Engineer: The target is a putative Se/S carrier protein-like domain-containing protein from Lachnospiraceae, possibly a single domain of it: MADNGHDFITTFFSHYGAMRYKKKCDEYQIKAKLMPVPRNLSSSCGTCVGSDRLADNVLSDPSVTDEIEQIFALDEVEKNGKTQKEYQLIFPK

The starting binder is a nanobody, numbered sequentially along its chain: DVQLQESGGGLVQAGGSLRLSCAASGSVSSFNIMGWWRQAPGKEREFVARIDDGGNTVLADSVKGRFTISIDSAENTLALQMNRLKPEDTAVYYCFAIGRRFYWGQGTQVTVSS

Predicted structure:
């Protein structure tokens, strides 16, 4: 189930990766939250990080990005002639 | 494996302009996001700009109104047009891309003299 209030969801190969990512977001003052992975998304571990923007500075650090499994962006899609918001996979493509 | 190569860096006087290019060995259409970050000596890395595969752009507050990011599909390159340069813009500029993997360039030096 999509989680309201987060434009991006990042999933990880391990809980440790999620914790490191969250810590790095805090260091760069990027609003981010550890949370359960939404039911409509699948991942190797049950914890992800939701954020209200792409964590560009964190993503430039290989020590953090080696643990990232997926990144989803909340985007508008058209279904049945109506625009809806759904998480779209942006990494890996 | 995709490789990213920056070009267009150099020395410019304050108030001047430079255009950086980032060539990709794979198709730029294969990336969800491409962008630029920079790092000045002794400073933390700083996000500069990104563009997604829908053409939406985000620029850092420090460069809004001065820098423009674009993709040239015909040349298979990402570009950063930098206008009204300031000494504070002096840094190594790195291209990055997010697709099947995270890809990083080697960097190109931009030096803005007063």
């Amino acid at each position: 189930m999509a989680d309201n209030g987060h434009d991006f969801i990042t999933t990880f190969f391990s809980h440790y990766g999620a914790m490191r990512y969250k810590k790095k977001c805090d260091e760069y003052q990027i609003k981010a939250k550890l949370m359960p992975v939404p039911r409509n998304l699948s991942s190797s571990c049950g914890t992800c990080v939701g954020s209200d923007r792409l964590a560009d500075n964190v993503l430039s650090d290989p020590s953090v990005t080696d643990e990232i499994e997926q990144i989803f962006a909340l985007d508008e899609v058209e279904k049945n002639g109506k625009t809806q918001k759904e998480y779209q996979l942006i990494f890996p493509k | 494996d995709v490789q990213l190569q920056e070009s267009g860096g150099g020395l410019v006087q304050a108030g001047g302009s430079l255009r950086l290019s980032c060539a990709a060995s794979g198709s730029v259409s294969s990336f969800n996001i491409m962008g630029w970050w920079r790092q000045a000596p002794g400073k933390e890395r700083e996000f500069v700009a990104r563009i997604d595969d829908g053409g939406n752009t985000v620029l850092a507050d420090s460069v809004k109104g001065r820098f423009t990011i674009s993709i040239d599909s015909a040349e298979n390159t990402l570009a950063l047009q930098m206008n009204r340069l300031k000494p504070e813009d002096t840094a190594v500029y790195y291209c990055f891309a997010i697709g099947r993997r995270f890809y990083w360039g080697q960097g190109t030096q931009v030096t803005v003299s007063s």

Where do they meet?

Analyst: All structures and binding outcomes here are computed, not measured. In the binder's CDR2, R50 packs against target L54 and forms a salt bridge with target D56, while D53 pairs with target K93. CDR3 covers a mostly hydrophobic target patch around L59 and F91, and the framework rests along target D56 to D61.

Engineer: In the first step, what does I33Y/G99F/R101K do to the strength of the complex?

Analyst: It is predicted to weaken it. Binder I33 and R101 only graze the target, while G99 makes a backbone hydrogen bond with target K93. The variant has no reliable pose, so crowding by the new rings is only a guess.

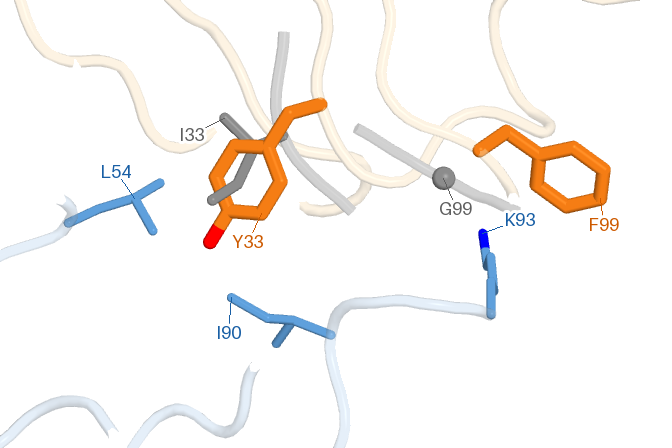
I33Y and G99F near target L54, I90 and K93, with old side chains gray, new ones orange and target residues blue. Throughout, dashed lines are the polar contacts of just the one model drawn; some don't hold up in repeat predictions, and the text doesn't count them.

Engineer: If we make N32W/R50M/G99L, do we lose affinity?

Analyst: Yes, predicted affinity falls sharply. Binder N32 normally lies against target I90 and K93. The new pose is uncertain, but uncharged methionine cannot reproduce R50's salt bridge to target D56.

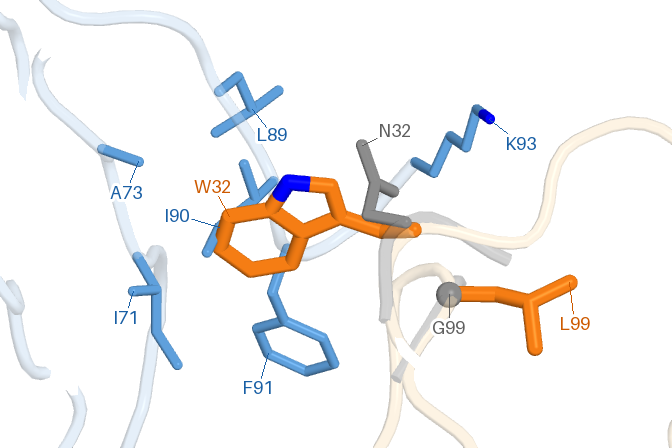
N32W and G99L laid onto the earlier pose, near target I90, F91 and K93.

Engineer: Is I98L/R100Q expected to increase affinity?

Analyst: Yes, greatly, making this the best design so far. In CDR3, L98 reaches target I90 as well as F91, and Q100 makes a backbone hydrogen bond to target K93, which arginine only brushed. Binder W37 gains a bond to target D56's backbone, though binder R45 loses its salt bridge to target D61. The loop may fit better, but neither substitution is isolated.

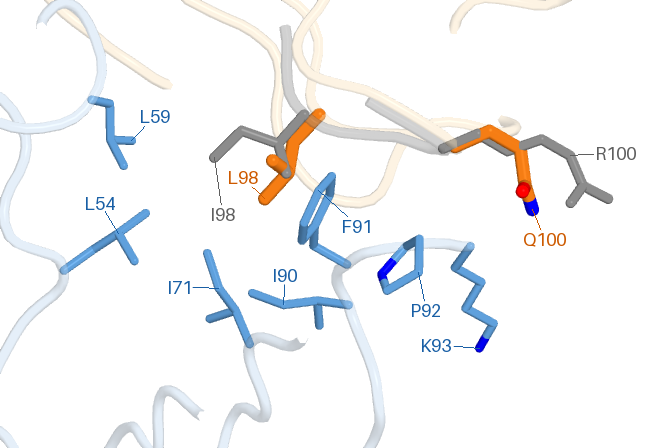
R100Q and I98L near target I90, F91 and K93.

Engineer: Building on that, what is the expected outcome of R50F/L98V?

Analyst: Probably much weaker binding. No dependable pose emerges, but phenylalanine cannot pair with target D56's charge, and valine may be too short to reach target I90 and F91.

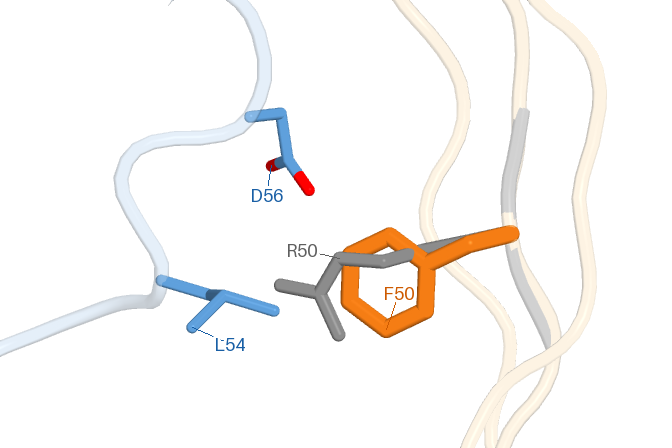
R50F laid onto the earlier pose, beside target L54 and D56.

Engineer: What does N32G/G54R/L98M do to the complex?

Analyst: It strengthens it in the prediction, and all three substitutions carry forward. Binder G54 had no steady contact, whereas R54 forms a salt bridge with target D75 and bonds to target E76's backbone. Flexible M98 trades target I90 for L59 and I71, keeping F91. In CDR1, G32 largely lets go of target I90 as I33 settles against it.

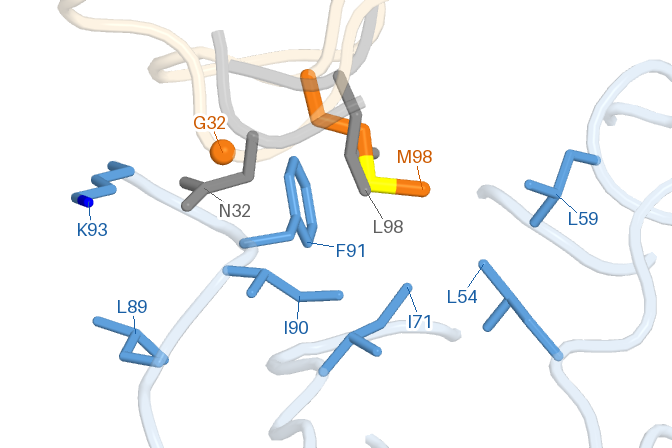
L98M and N32G near target L59, I71, I90 and F91.

Engineer: If we make F96L/Q100R, do we lose affinity?

Analyst: No, predicted affinity is kept, though the pair is not adopted. Binder position 96 has no steady contact either way. R100 keeps the backbone-to-backbone bond with target K93 but loses glutamine's additional bond, and binder M98 slips off target L59.

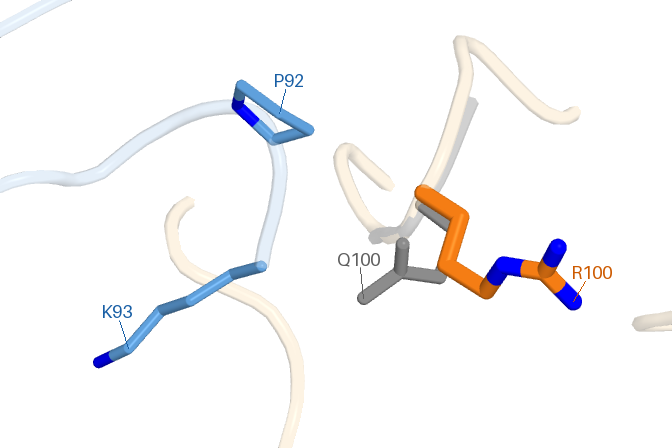
Q100R beside target P92 and K93.

Engineer: Is R50K/F102V expected to increase affinity?

Analyst: No; a large decrease is expected, with no trustworthy pose. Valine probably cannot cover target L59, T65 and F91 as the CDR3 ring does. Lysine keeps the charge facing target D56 but lacks arginine's flat, hydrogen-bonding head. Either could be responsible.

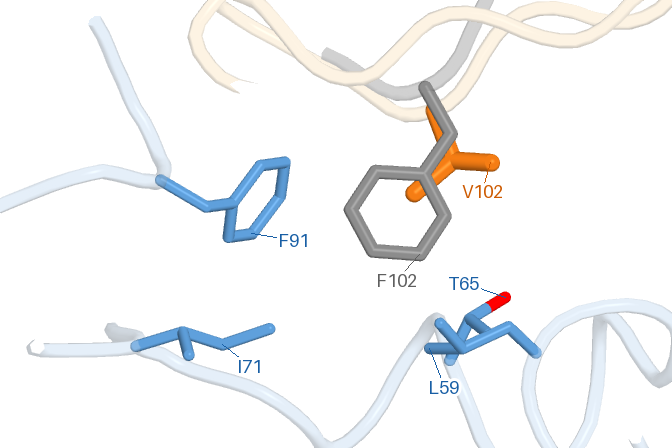
F102V near target L59, T65, I71 and F91.

Engineer: What is the expected outcome of G32F/R50N/N56L?

Analyst: Probably greatly diminished binding. Binder G32 and N56 only skim the target, so losing R50's salt bridge to target D56 is a plausible cause, though the pose is unresolved.

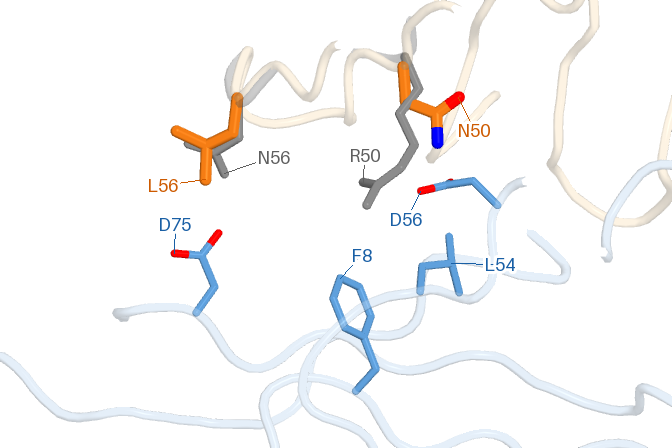
R50N and N56L laid onto the earlier pose, near target L54, D56 and D75.

Engineer: What does R54Y/M98V/F102Y do to the complex?

Analyst: It is predicted to weaken it severely. Without a reliable pose, I can only infer why: Y54 lacks the charge for target D75, V98 has less reach, and Y102 brings a hydroxyl to a largely hydrophobic patch.

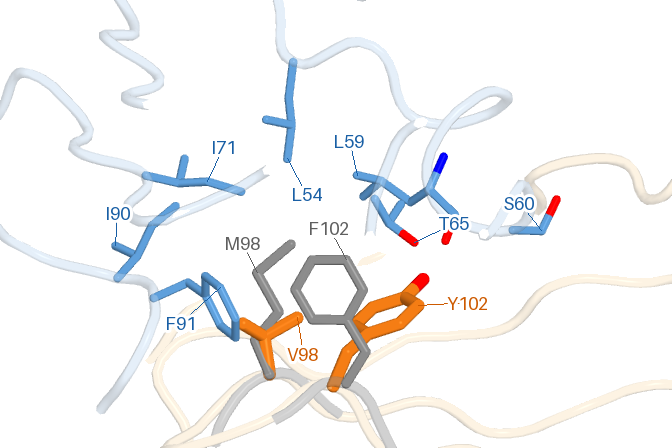
F102Y and M98V laid onto the earlier pose, near target L59, T65, I71 and F91.

Engineer: If we make R50F/D53E/G99E, do we lose affinity?

Analyst: Yes, predicted affinity drops steeply, and the pose is uncertain. Target D56 loses its charged partner. The longer E53 and newly charged E99 might also disturb the salt bridge and backbone bond to target K93.

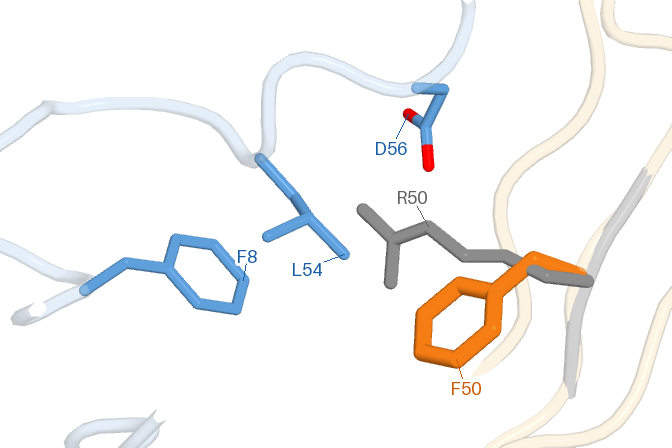
R50F laid onto the earlier pose, near target F8, L54 and D56.

Engineer: Is R54D/M98L/Q100R expected to increase affinity?

Analyst: No; a decrease is expected. Binder D54 puts a negative charge beside target D75, probably turning attraction into repulsion. L98 shifts from target L59 and I71 to I90, and R100 loses glutamine's extra bond to target K93.

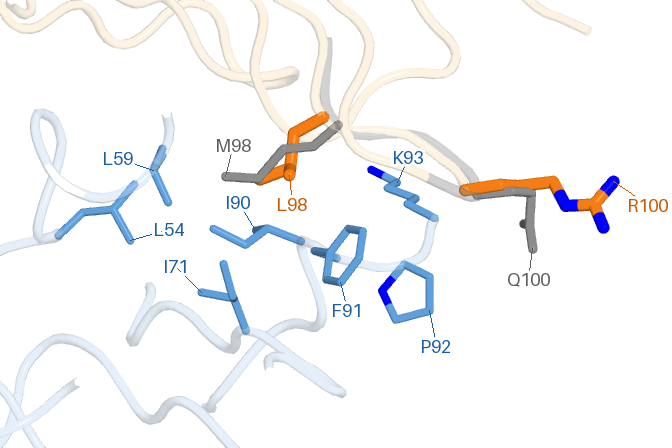
M98L and Q100R near target L59, I90, F91 and K93.

Engineer: What is the expected outcome of G32Y/N56D/G99F?

Analyst: Probably diminished binding. Y32 and F99 add packing against target I90 and K93 respectively, while the binder's new D56 has no steady contact. But binder I33 leaves target I90, R54 loses packing against target D75, and Q100 loses its backbone-to-backbone bond to target K93. The added bulk may displace its neighbors.

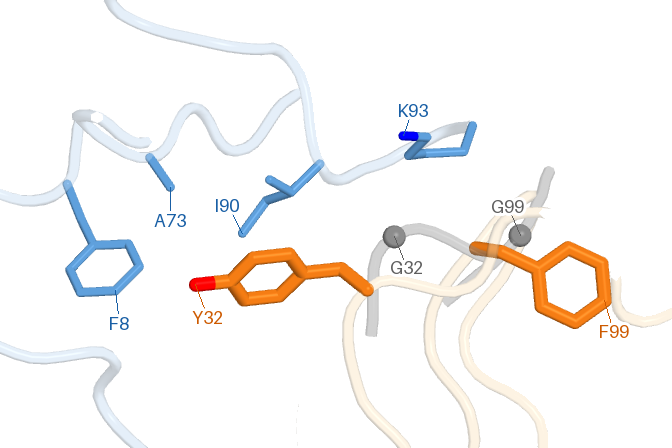
G99F and G32Y near target I90 and K93.

Engineer: What does S30Y/I33L/F102W do to the complex?

Analyst: It weakens it greatly in the prediction. W102 keeps phenylalanine's contacts and adds target I68, but binder M98 loses target L59. L33 loosens from target I90, and Y30, like serine, only grazes target K93. The larger ring may fit poorly, though the contacts hardly explain so large a loss.

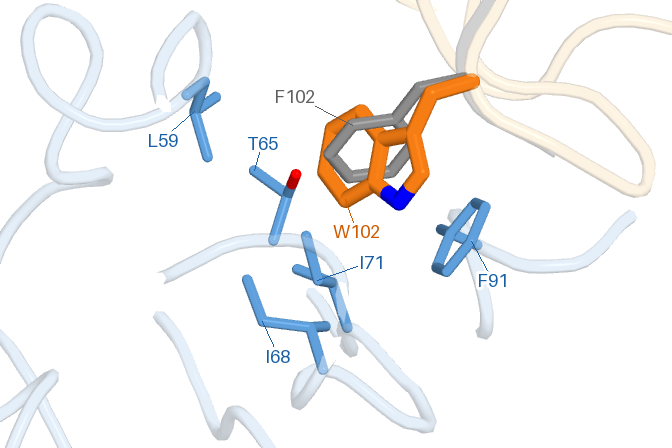
F102W near target L59, T65, I68 and F91.

Engineer: If we make R54K/R101H, do we lose affinity?

Analyst: No, predicted affinity holds, and the best design so far stands. K54 keeps the salt bridge to target D75 without the bond to target E76, suggesting charge is what counts there. H101 stays marginal at target F91, and binder Q100 loses its extra bond to target K93.

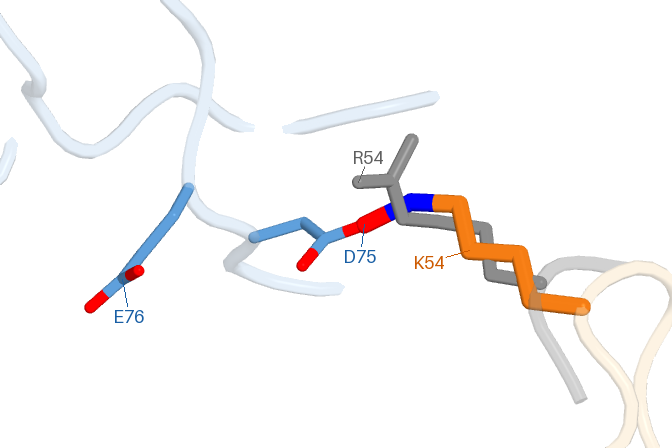
R54K beside target D75 and E76.

Engineer: Is I33L/N56T expected to increase affinity?

Analyst: No; little change is expected, and the pair is set aside. L33 loosens from target I90, and T56 loses a glancing contact with target D75. Both contacts appear dispensable here.

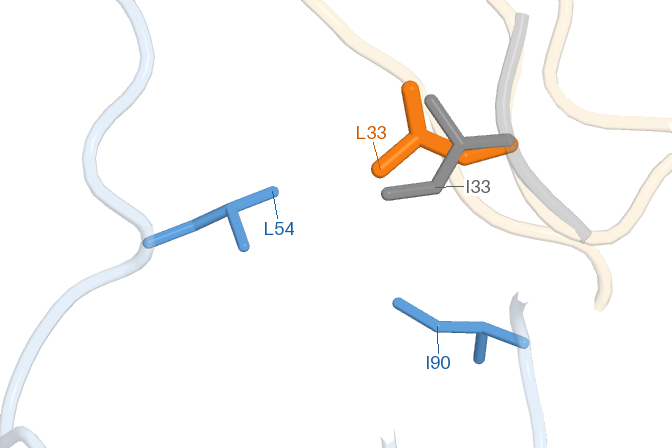
I33L near target L54 and I90.

Engineer: What is the expected outcome of S30K/R50N/R54H?

Analyst: Probably far weaker binding. The salt bridges to target D56 and D75 both vanish, and K30 puts a like charge near target K93. The framework also loses hydrogen bonds to target D56 and N57. New packing by binder E44 and M98 apparently cannot compensate.

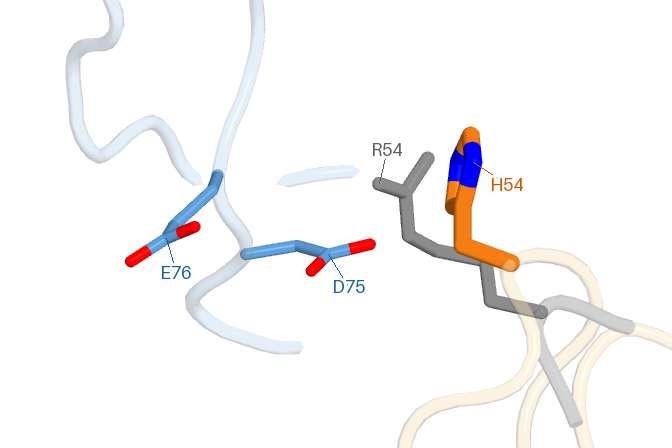
R54H beside target D75 and E76.

Engineer: What does Q100G/F102L do to the complex?

Analyst: It is predicted to weaken it sharply. L102 still meets target T65 and F91 but misses L59, and G100 keeps only the backbone-to-backbone bond to target K93. Losing glutamine's extra bond is tolerated in other steps, so I suspect the missing ring.

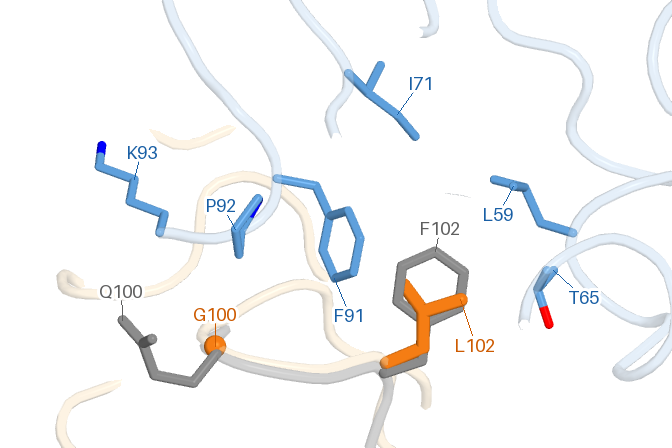
F102L and Q100G near target L59, T65, F91 and K93.

Engineer: If we make I33L/F96L/M98L, do we lose affinity?

Analyst: No, we gain predicted affinity, and this becomes the best design so far. L33 loosens from target I90, L96 has no steady contact, and L98 keeps target F91 while giving up L59 and I71. These contacts do not explain the gain.

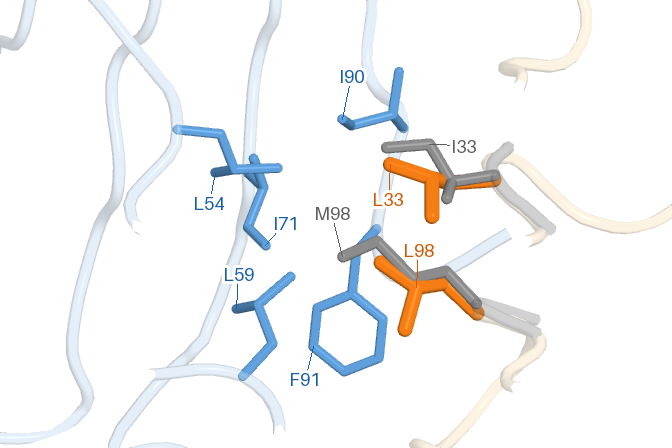
M98L and I33L near target L59, I71, I90 and F91.

Engineer: Is R50V/R54F/Q100V expected to increase affinity from there?

Analyst: No; a large decrease is expected. There is no dependable pose, but these hydrophobic side chains cannot supply the salt bridges to target D56 and D75, or glutamine's side-chain bond to target K93.

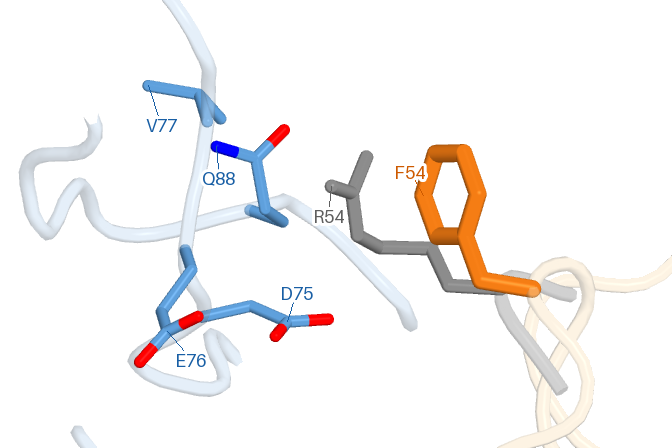
R54F laid onto the earlier pose, near target D75, E76, V77 and Q88.

Engineer: Which design is best overall?

Analyst: The one carrying N32G/I33L/G54R/F96L/I98L/R100Q, predicted to bind far better than the start, with a confidently modelled interface: DVQLQESGGGLVQAGGSLRLSCAASGSVSSFGLMGWWRQAPGKEREFVARIDDRGNTVLADSVKGRFTISIDSAENTLALQMNRLKPEDTAVYYCLALGQRFYWGQGTQVTVSS

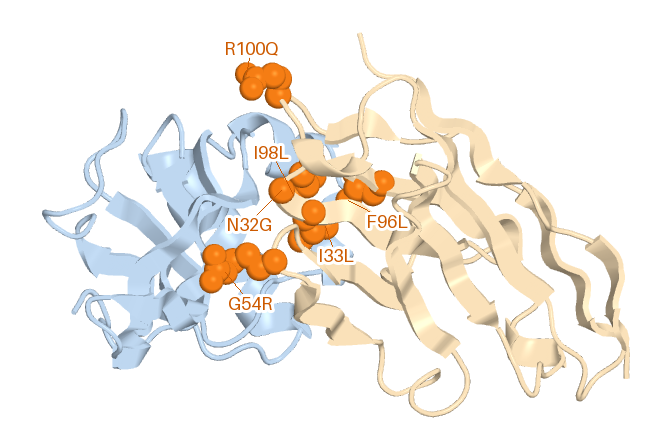
The final complex, with the target pale blue, the binder pale orange and side chains that differ from the start as orange spheres.

Engineer: What does this target want from a binder?

Analyst: Substitutions always come in groups here, so individual roles are inferred. The predictions favor complementary charges in CDR2: arginine at binder 50 for target D56, arginine or lysine at binder 54 for target D75, and the retained D53 for target K93.

In CDR3 they favor phenylalanine at 102 against target L59, T65 and F91, with leucine or methionine at 98. Binder G99 and Q100 hold target K93's backbone, while framework W37, R45, F47 and W104 support the interface along target D56 to S60.

They disfavor replacing binder R50 or F102, even with similar residues, since every such variant fares far worse. Also best avoided in the binder are an acid at 54, valine at 98 and added bulk at 32 or 99.